# Mutating a nanobody against a DUF5085 family protein

The target was a DUF5085 family protein from Lactobacillaceae. Its binding site combined a helical face with neighbouring loops and strands, offering hydrophobic side chains, charged residues and exposed backbone.

Target sequence: MVGYEQAITEKNVIEYKCIADMDMMNEAFQDFAQTIKDAGYTPVKSIFYANGGEIDQTENIPLQIFVPVAEDYHGKLPENFIYRSYFQIRHLLSVRVKGMTNLDFARGLEKLGQAVLETGDLEDPNTPTFFVFHELNGEIYTDISVGLQRRWED

Starting nanobody sequence: QVQLVESGGGSVQAGGSLRLSCAASGSISSIKYYAWFRQAPGKGREGVAVIGDNGIYADAVKGRFTISQDNAKNTLYLQMNSLKPEDTAMYYCAADKALLLVPGGWLLDVMDYWGQGTQVTVSS

A model of the two together, with the target as the first chain:
Amino acid sequence: MVGYEQAITEKNVIEYKCIADMDMMNEAFQDFAQTIKDAGYTPVKSIFYANGGEIDQTENIPLQIFVPVAEDYHGKLPENFIYRSYFQIRHLLSVRVKGMTNLDFARGLEKLGQAVLETGDLEDPNTPTFFVFHELNGEIYTDISVGLQRRWED
Amino acid sequence: QVQLVESGGGSVQAGGSLRLSCAASGSISSIKYYAWFRQAPGKGREGVAVIGDNGIYADAVKGRFTISQDNAKNTLYLQMNSLKPEDTAMYYCAADKALLLVPGGWLLDVMDYWGQGTQVTVSS
């Protein structure tokens, strides 16, 4: 299932930018979540993230890790943490896959690549690939999204 | 504040069953997810099962464990069947308003509220 003209819209989002190897992802997410809670912020939705790396990249991956929180900004965030009162990324082409394993992501990315070609639009190189997790009726789903360039001539 | 109190742990031989209970009290109206975690000796704490509307399970326990809740009694249960020696661990009840997941993995070991744990020992 492919979603056109999708968006990610959240309030009170804390973002963390880092460089990580693939095998250190669990530790990076754990440290992020713990840091947020220790700073007095309360996650209200699941963590989502953006992968800025190349296809098949396993080392030195630029990551952005995000979580919506309940609180307005009240400080106490370490370096490389950014609080945003409003976060929105639009013009996304998205696929939903069941699960959250690397194999599930690979299947989704394949479908997404085919869908980009079918649109006839160009992928926006300045928008990283987003991964958003959902729990629905006891199943975990992942929405995988890329940005499409807007067409200005028409 | 939320308090979580586990009970029902004990010793059982492989193949046996146990049911764990977790009584939740306090400001629980904001809690959306209840979970069981476990920690074996010398290992990190890992998620076993989580429930919002329906249960979601770690691969190691699918088909053997069932998470459930009785909202009228504010009680969470873990029914553990076909127990194996590798299920030996301290089992913790946990609660949060968000489901915190890690890509390529499972539940993060970062919950707002934790019980003190109940020991489960499965002998050969």
């Amino acid at each position: 299932m492919v979603g056109y003209e999708q968006a990610i819209t959240e309030k009170n989002v804390i973002e963390y930018k880092c460089i990580a190897d693939m095998d250190m992802m669990n530790e990076a997410f754990q440290d992020f979540a713990q840091t947020i809670k220790d700073a007095g912020y309360t996650p209200v939705k699941s963590i989502f993230y953006a992968n800025g790396g190349e296809i098949d990249q396993t080392e030195n991956i630029p990551l952005q890790i995000f979580v919506p929180v309940a609180e307005d900004y009240h400080g106490k965030l370490p370096e490389n943490f950014i609080y945003r009162s409003y976060f929105q990324i639009r013009h996304l082409l998205s696929v939903r896959v069941k699960g959250m394993t690397n194999l599930d992501f690979a299947r989704g990315l394949e479908k997404l690549g085919q869908a980009v070609l079918e649109t006839g639009d160009l992928e926006d190189p300045n928008t990283p690939t987003f991964f958003v997790f959902h729990e629905l009726n006891g199943e975990i789903y992942t929405d995988i999204s890329v940005g499409l360039q807007r067409r200005w001539e028409d | 504040q939320v308090q979580l109190v586990e009970s029902g742990g004990g010793s059982v031989q492989a193949g046996g069953s146990l049911r764990l209970s977790c009584a939740a009290s306090g400001s629980i109206s904001s809690i959306k997810y209840y979970a069981w975690f476990r920690q074996a000796p010398g290992k990190g704490r890992e998620g076993v099962a989580v429930i919002g509307d329906n249960g979601i399970y770690a691969d190691a326990v699918k088909g053997r464990f069932t998470i459930s809740q009785d909202n009228a009694k504010n009680t969470l249960y873990l029914q553990m069947n076909s127990l194996k020696p590798e299920d030996t661990a301290m089992y913790y009840c946990a609660a949060d308003k968000a489901l915190l997941l890690v890509p390529g993995g499972w539940l993060l070991d970062v919950m707002d509220y934790w019980g003190q744990g109940t020991q489960v020992t499965v002998s050969s």

All structures and binding changes described here were computational predictions, not experimental observations. Each design was made from, and compared with, the best so far, called the reference. Residues are numbered sequentially along each chain, without an antibody numbering scheme. The starting nanobody engaged the target mainly through its third binding loop, CDR3, with help from CDR2.

## 1. V110T

Val110 in CDR3 lay against target Gln30 and Ala33, and its backbone hydrogen-bonded to Lys37 on the same helix. With threonine in its place, predicted binding was weaker.

Thr110 kept the backbone bond and touched target Ala33 and Gln34, while binder Gly104 lost its backbone bond to target Met100. Since threonine resembles valine in shape, its polar hydroxyl may have been the drawback.

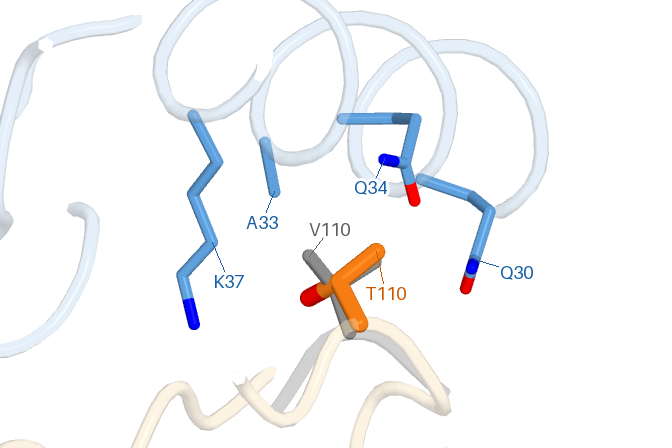
V110T is shown with the old side chain in gray, the new one in orange, and target Gln30, Ala33, Gln34 and Lys37 in blue. The close-ups each come from a single predicted structure, whose polar contacts are dashed; a bond that most other predictions lack is treated as absent in the text.

## 2. L100F

Binder Leu100, which contacted target loop residues Pro43 and Ile47, became phenylalanine. Predicted affinity fell.

The ring kept Pro43 but exchanged Ile47 for target Lys37. A rigid aromatic group probably fitted less well beside this loop.

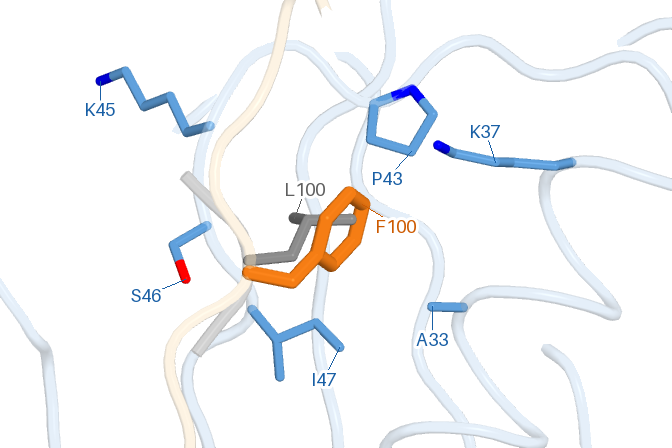
L100F is shown with target Lys37, Pro43 and Ile47.

## 3. L100V

The same leucine, beside target Pro43 and Ile47, was shortened to valine. This design was inferior by the score, so the starting sequence remained the reference.

Val100 retained both partners, but binder Val102 and Pro103 lost contact with target Asn26 and Met25, respectively. Branching close to the backbone may have altered how CDR3 sat.

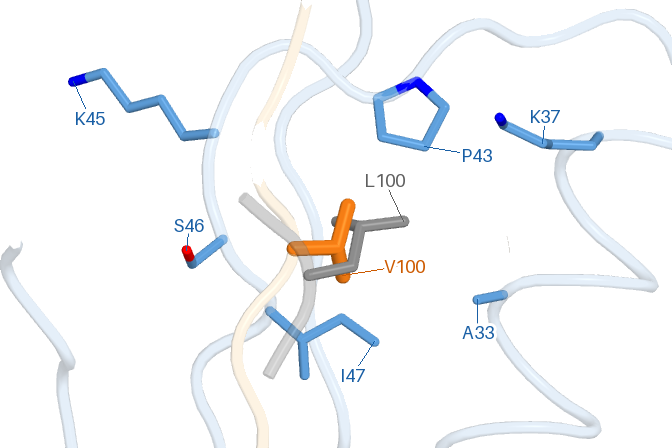
L100V appears beside target Pro43, Ser46 and Ile47.

## 4. V102A

Val102 in CDR3, resting on target helix residues Asn26 and Phe29, was trimmed to alanine. The modelled interaction got stronger, and this design became the reference.

Ala102 reached the same residues. Elsewhere, binder Asn54 gained contact with target Gly138, and the bond between binder Gly104 and target Met100 disappeared. These changes did not clearly explain the gain, although a smaller side chain may have eased crowding.

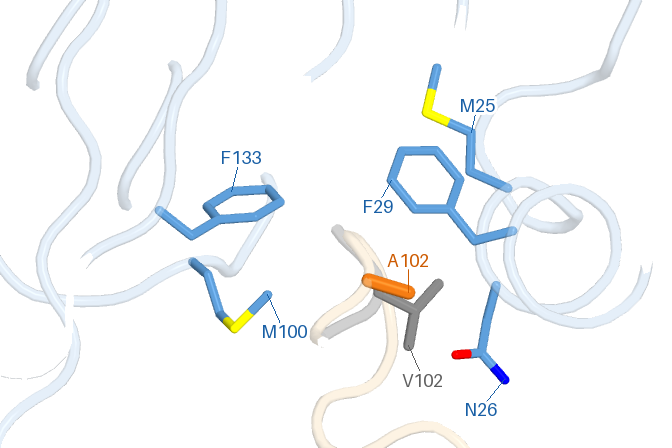
V102A is shown with target Met25, Asn26 and Phe29.

## 5. L108T

Threonine replaced binder Leu108, which leaned on Phe29 and Gln30 of the target helix. Predicted affinity fell sharply.

Thr108 only grazed Gln30 and no longer reached Phe29. A new salt bridge between binder Lys62 and target Glu139 did not compensate. The likely cost was the loss of hydrophobic packing against the aromatic ring.

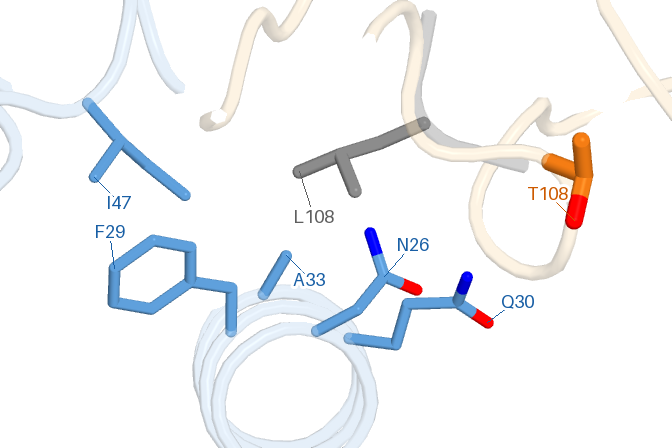
L108T is drawn with target Phe29 and Gln30.

## 6. V110L

In the current reference, binder Val110 touched target Ala33 and Gln34 and bonded through its backbone to Lys37. Mutation to leucine made predicted binding much weaker.

Leu110 preserved those contacts, but binder Leu108 came away from target Phe29. The longer side chain may have displaced the neighbouring stretch of CDR3, illustrating how a conservative mutation can act beyond its own position.

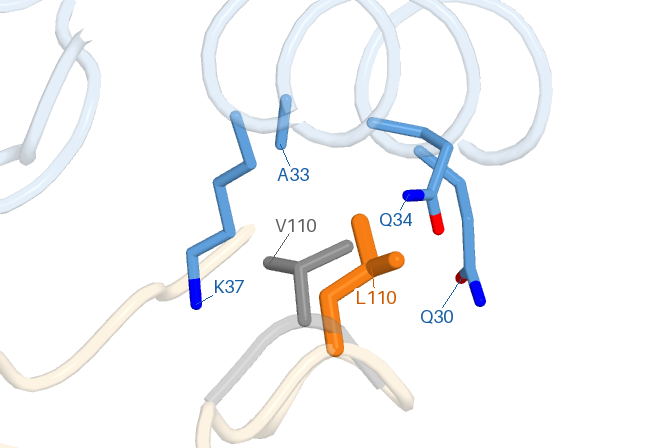
V110L appears with target Ala33, Gln34 and Lys37.

## 7. N54F

Asn54 in CDR2, which met target loop residues Asn137 and Gly138, became phenylalanine. Predicted affinity was essentially unchanged, and the mutation was not kept.

Phe54 touched the same residues. Because such different side chains performed alike, this position probably depended little on side-chain chemistry.

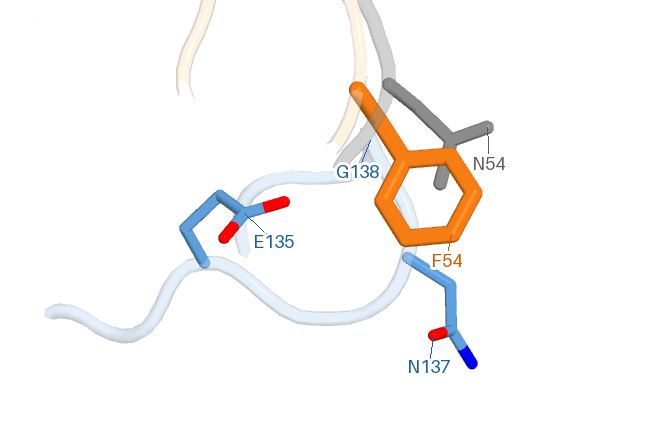
N54F is shown with target Glu135, Asn137 and Gly138.

## 8. P103L

Binder Pro103 sat in a hydrophobic pocket formed by target Met25, Phe29, Tyr49, Phe105 and Phe133. Replacing it with leucine had a negative predicted effect.

Leu103 kept these partners and added packing and a backbone hydrogen bond with target Asn26, while binder Ala102 lost target Phe29. Proline restricts the backbone, and that restraint may have been worth more than the added contacts.

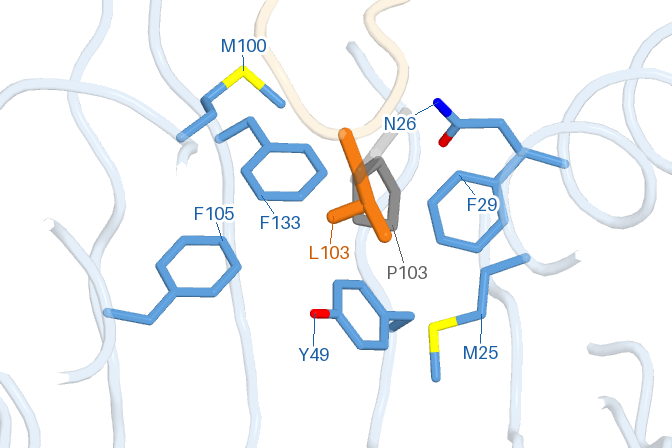
P103L is drawn among target Met25, Asn26, Phe29, Tyr49, Phe105 and Phe133.

## 9. V110Y

Tyrosine was placed at binder position 110, where valine contacted target Ala33, Gln34 and Lys37. The modelled interaction got far weaker.

Tyr110 touched only Lys37, without the backbone bond. The nanobody shifted on the target, and CDR2 lost contacts with target Glu135, Asn137 and Gly138. The ring was probably too large for the space beside the helix.

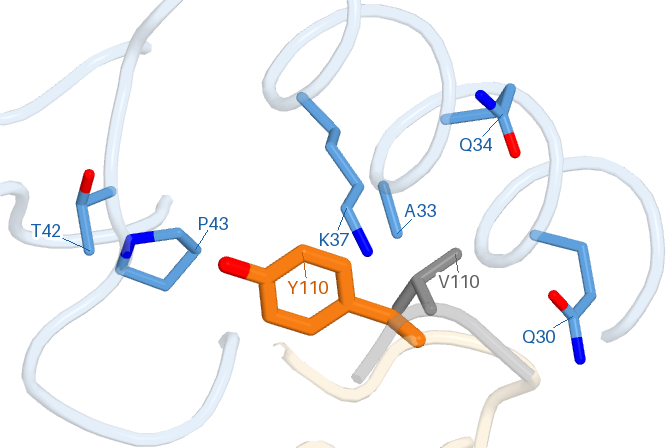
V110Y is shown with target Ala33, Gln34, Lys37 and Pro43.

## 10. P103M

Binder Pro103, nestled among target Met25 and the pocket's aromatic rings, became methionine. Predicted binding was weaker.

Met103 gained a backbone bond to target Asn26 but missed Phe133, and binder Ala102 again lost target Phe29. As with leucine, a flexible hydrophobic side chain seemed unable to substitute for proline's compact ring.

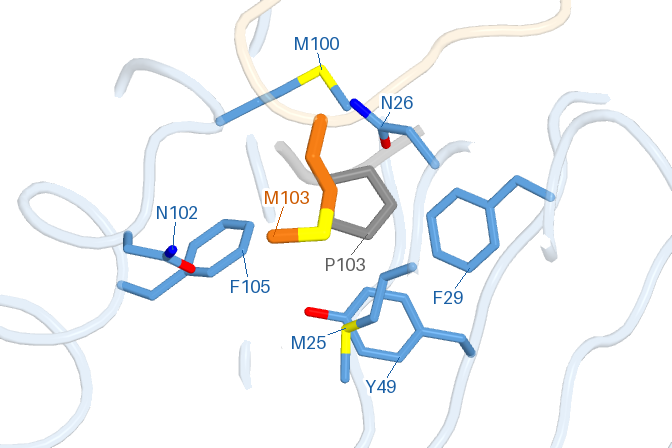
P103M appears with target Met25, Asn26, Phe29, Tyr49 and Phe105.

## 11. L99S

Serine replaced binder Leu99, which lay against target Glu135 and hydrogen-bonded through its backbone to target Ser46. The design was far inferior by the score.

The nanobody could not be placed reliably on the target, so no new contacts could be interpreted. Leucine's bulk may have supported the binding conformation of CDR3, but this remained uncertain.

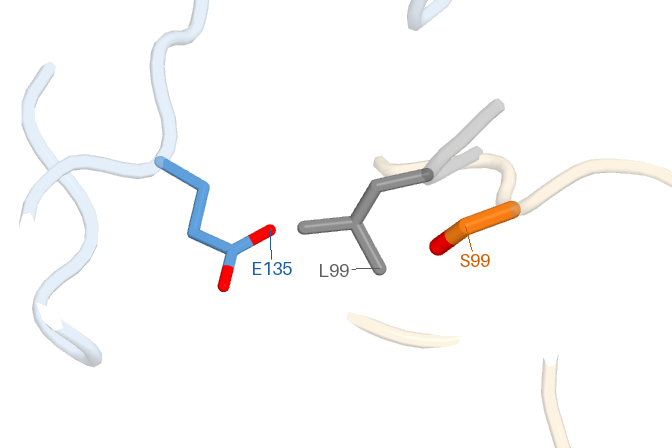
L99S is shown with target Glu135.

## 12. A98G

Binder Ala98 touched target loop residue Val44 in the reference. When mutation to glycine removed its methyl group, predicted affinity fell.

Gly98 made no consistent contact, and its neighbour Leu99 lost the backbone bond to target Ser46. Reduced packing and greater flexibility probably loosened this segment.

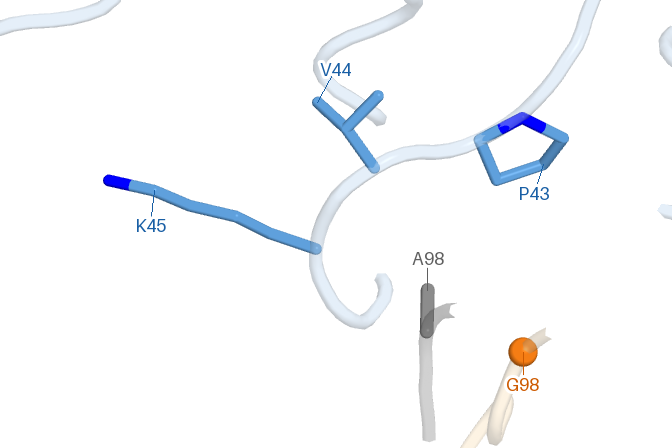
A98G is drawn with target Pro43, Val44 and Lys45.

## 13. A98V

The same alanine, next to target Val44, was enlarged to valine. Predicted affinity rose, and the reference now carried A98V/V102A.

Val98 rested against target Pro43 and Lys45, and Tyr33 in the binder's CDR1 gained a hydrogen bond to target Glu135. A compact, branched hydrophobic group probably covered the target loop better while steadying the binder backbone.

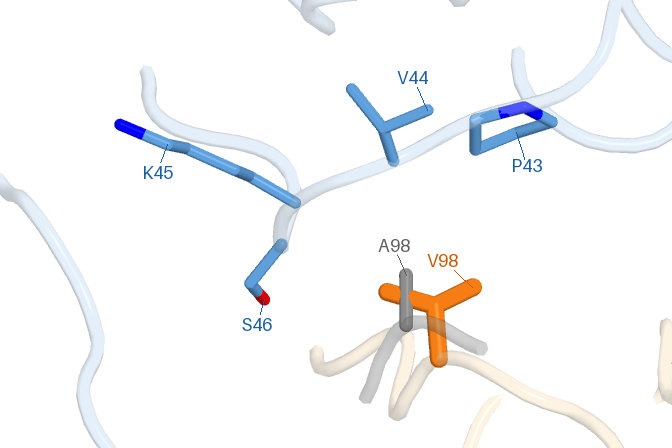
A98V is shown with target Pro43, Val44, Lys45 and Ser46.

## 14. L100Q

Binder Leu100, which now touched only target Pro43, became glutamine. Predicted binding was stronger, making A98V/L100Q/V102A the reference.

Gln100 hydrogen-bonded to the backbone of target Lys45 and Ile47 and lay against Ser46 and Ile47. Binder Gly104 also regained its bond to target Met100. The glutamine amide probably helped by satisfying exposed backbone groups, which leucine, phenylalanine and valine side chains cannot do.

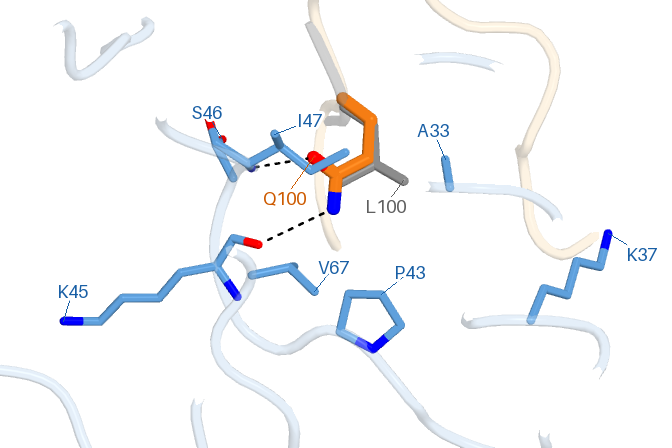
L100Q appears with target Pro43, Lys45, Ser46 and Ile47.

## 15. V98K

Lysine replaced binder Val98, which contacted target Val44 and Lys45 in the new reference. The predicted effect was strongly negative.

Lys98 touched only target Pro43. Losing valine's close fit was a likely cause, and a positive charge near target Lys45 may have added to the cost.

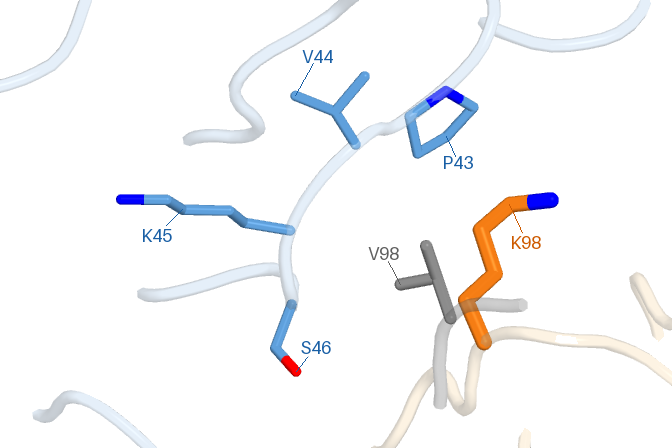
V98K is drawn with target Pro43, Val44 and Lys45.

## 16. P103Y

Binder Pro103, still surrounded by target Met25, Phe29, Tyr49, Phe105 and Phe133, became tyrosine. The modelled interaction got weaker.

Tyr103 lost Phe133 but reached target Met22, hydrogen-bonded to target Asn102 and bonded through its backbone to target Asn26. Every replacement tested here added contacts yet fared worse, suggesting that proline's shape and rigidity mattered more.

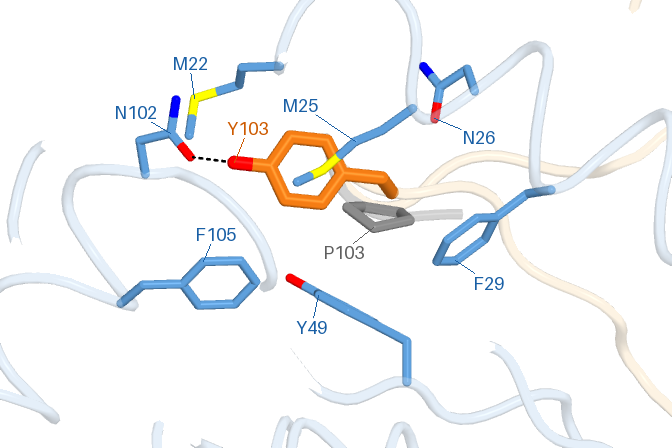
P103Y is shown with target Met22, Asn26, Phe29, Tyr49 and Asn102.

## 17. V98S

Binder Val98, lying against target Val44 and Lys45, was changed to serine. Predicted affinity fell steeply.

Ser98 merely brushed target Pro43, and binder Tyr33 lost its packing against target Glu135. Together with glycine and lysine, serine pointed to a preference for moderate nonpolar bulk at this position.

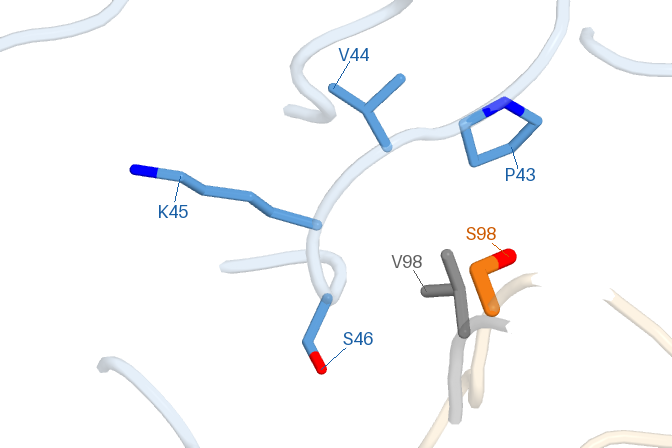
V98S appears with target Pro43, Val44 and Lys45.

## 18. L108R

Arginine replaced binder Leu108, which contacted target Phe29 and Gln30. Predicted binding was much weaker, and the reference was retained.

Arg108 formed a salt bridge with target Glu27 and both packed against and backbone-bonded to Gln30, but it left Phe29. Binder Leu107 touched that ring instead. As with threonine, losing leucine's hydrophobic contact probably outweighed the new polar interactions.

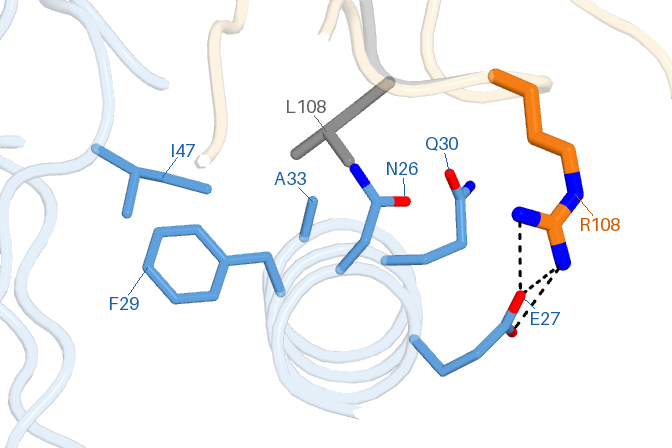
L108R is shown with target Glu27, Phe29 and Gln30.

## The final design and what the target favors

The best design was design 14, carrying A98V/L100Q/V102A. Its predicted binding was far stronger than that of the starting nanobody.

Final nanobody sequence: QVQLVESGGGSVQAGGSLRLSCAASGSISSIKYYAWFRQAPGKGREGVAVIGDNGIYADAVKGRFTISQDNAKNTLYLQMNSLKPEDTAMYYCAADKVLQLAPGGWLLDVMDYWGQGTQVTVSS

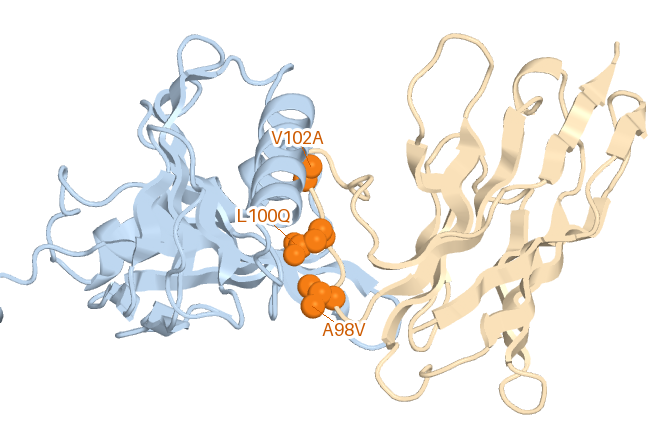
The final complex shows the target in pale blue and the binder in pale orange, with side chains that differ from the start as orange spheres.

The predictions favored an interface carried by CDR3, with a distinct chemistry for each part of the site. Along the target loop from Pro43 to Ile47, they favored a compact hydrophobic valine at binder position 98, leucine over serine at 99, and a glutamine at 100 able to hydrogen-bond to the target backbone. At the target's helix and aromatic pocket, they favored a small alanine at binder position 102, a rigid proline at 103, a leucine at 108 against target Phe29, and a small nonpolar valine at 110. Position 54 in CDR2 tolerated phenylalanine without benefit.

The predictions argued against glycine, serine or lysine at 98, phenylalanine or valine at 100, larger residues at 103, polar or charged residues at 108, and added bulk or polarity at 110. New hydrogen bonds and salt bridges appeared worthwhile only when the loop's shape and main hydrophobic contacts were preserved.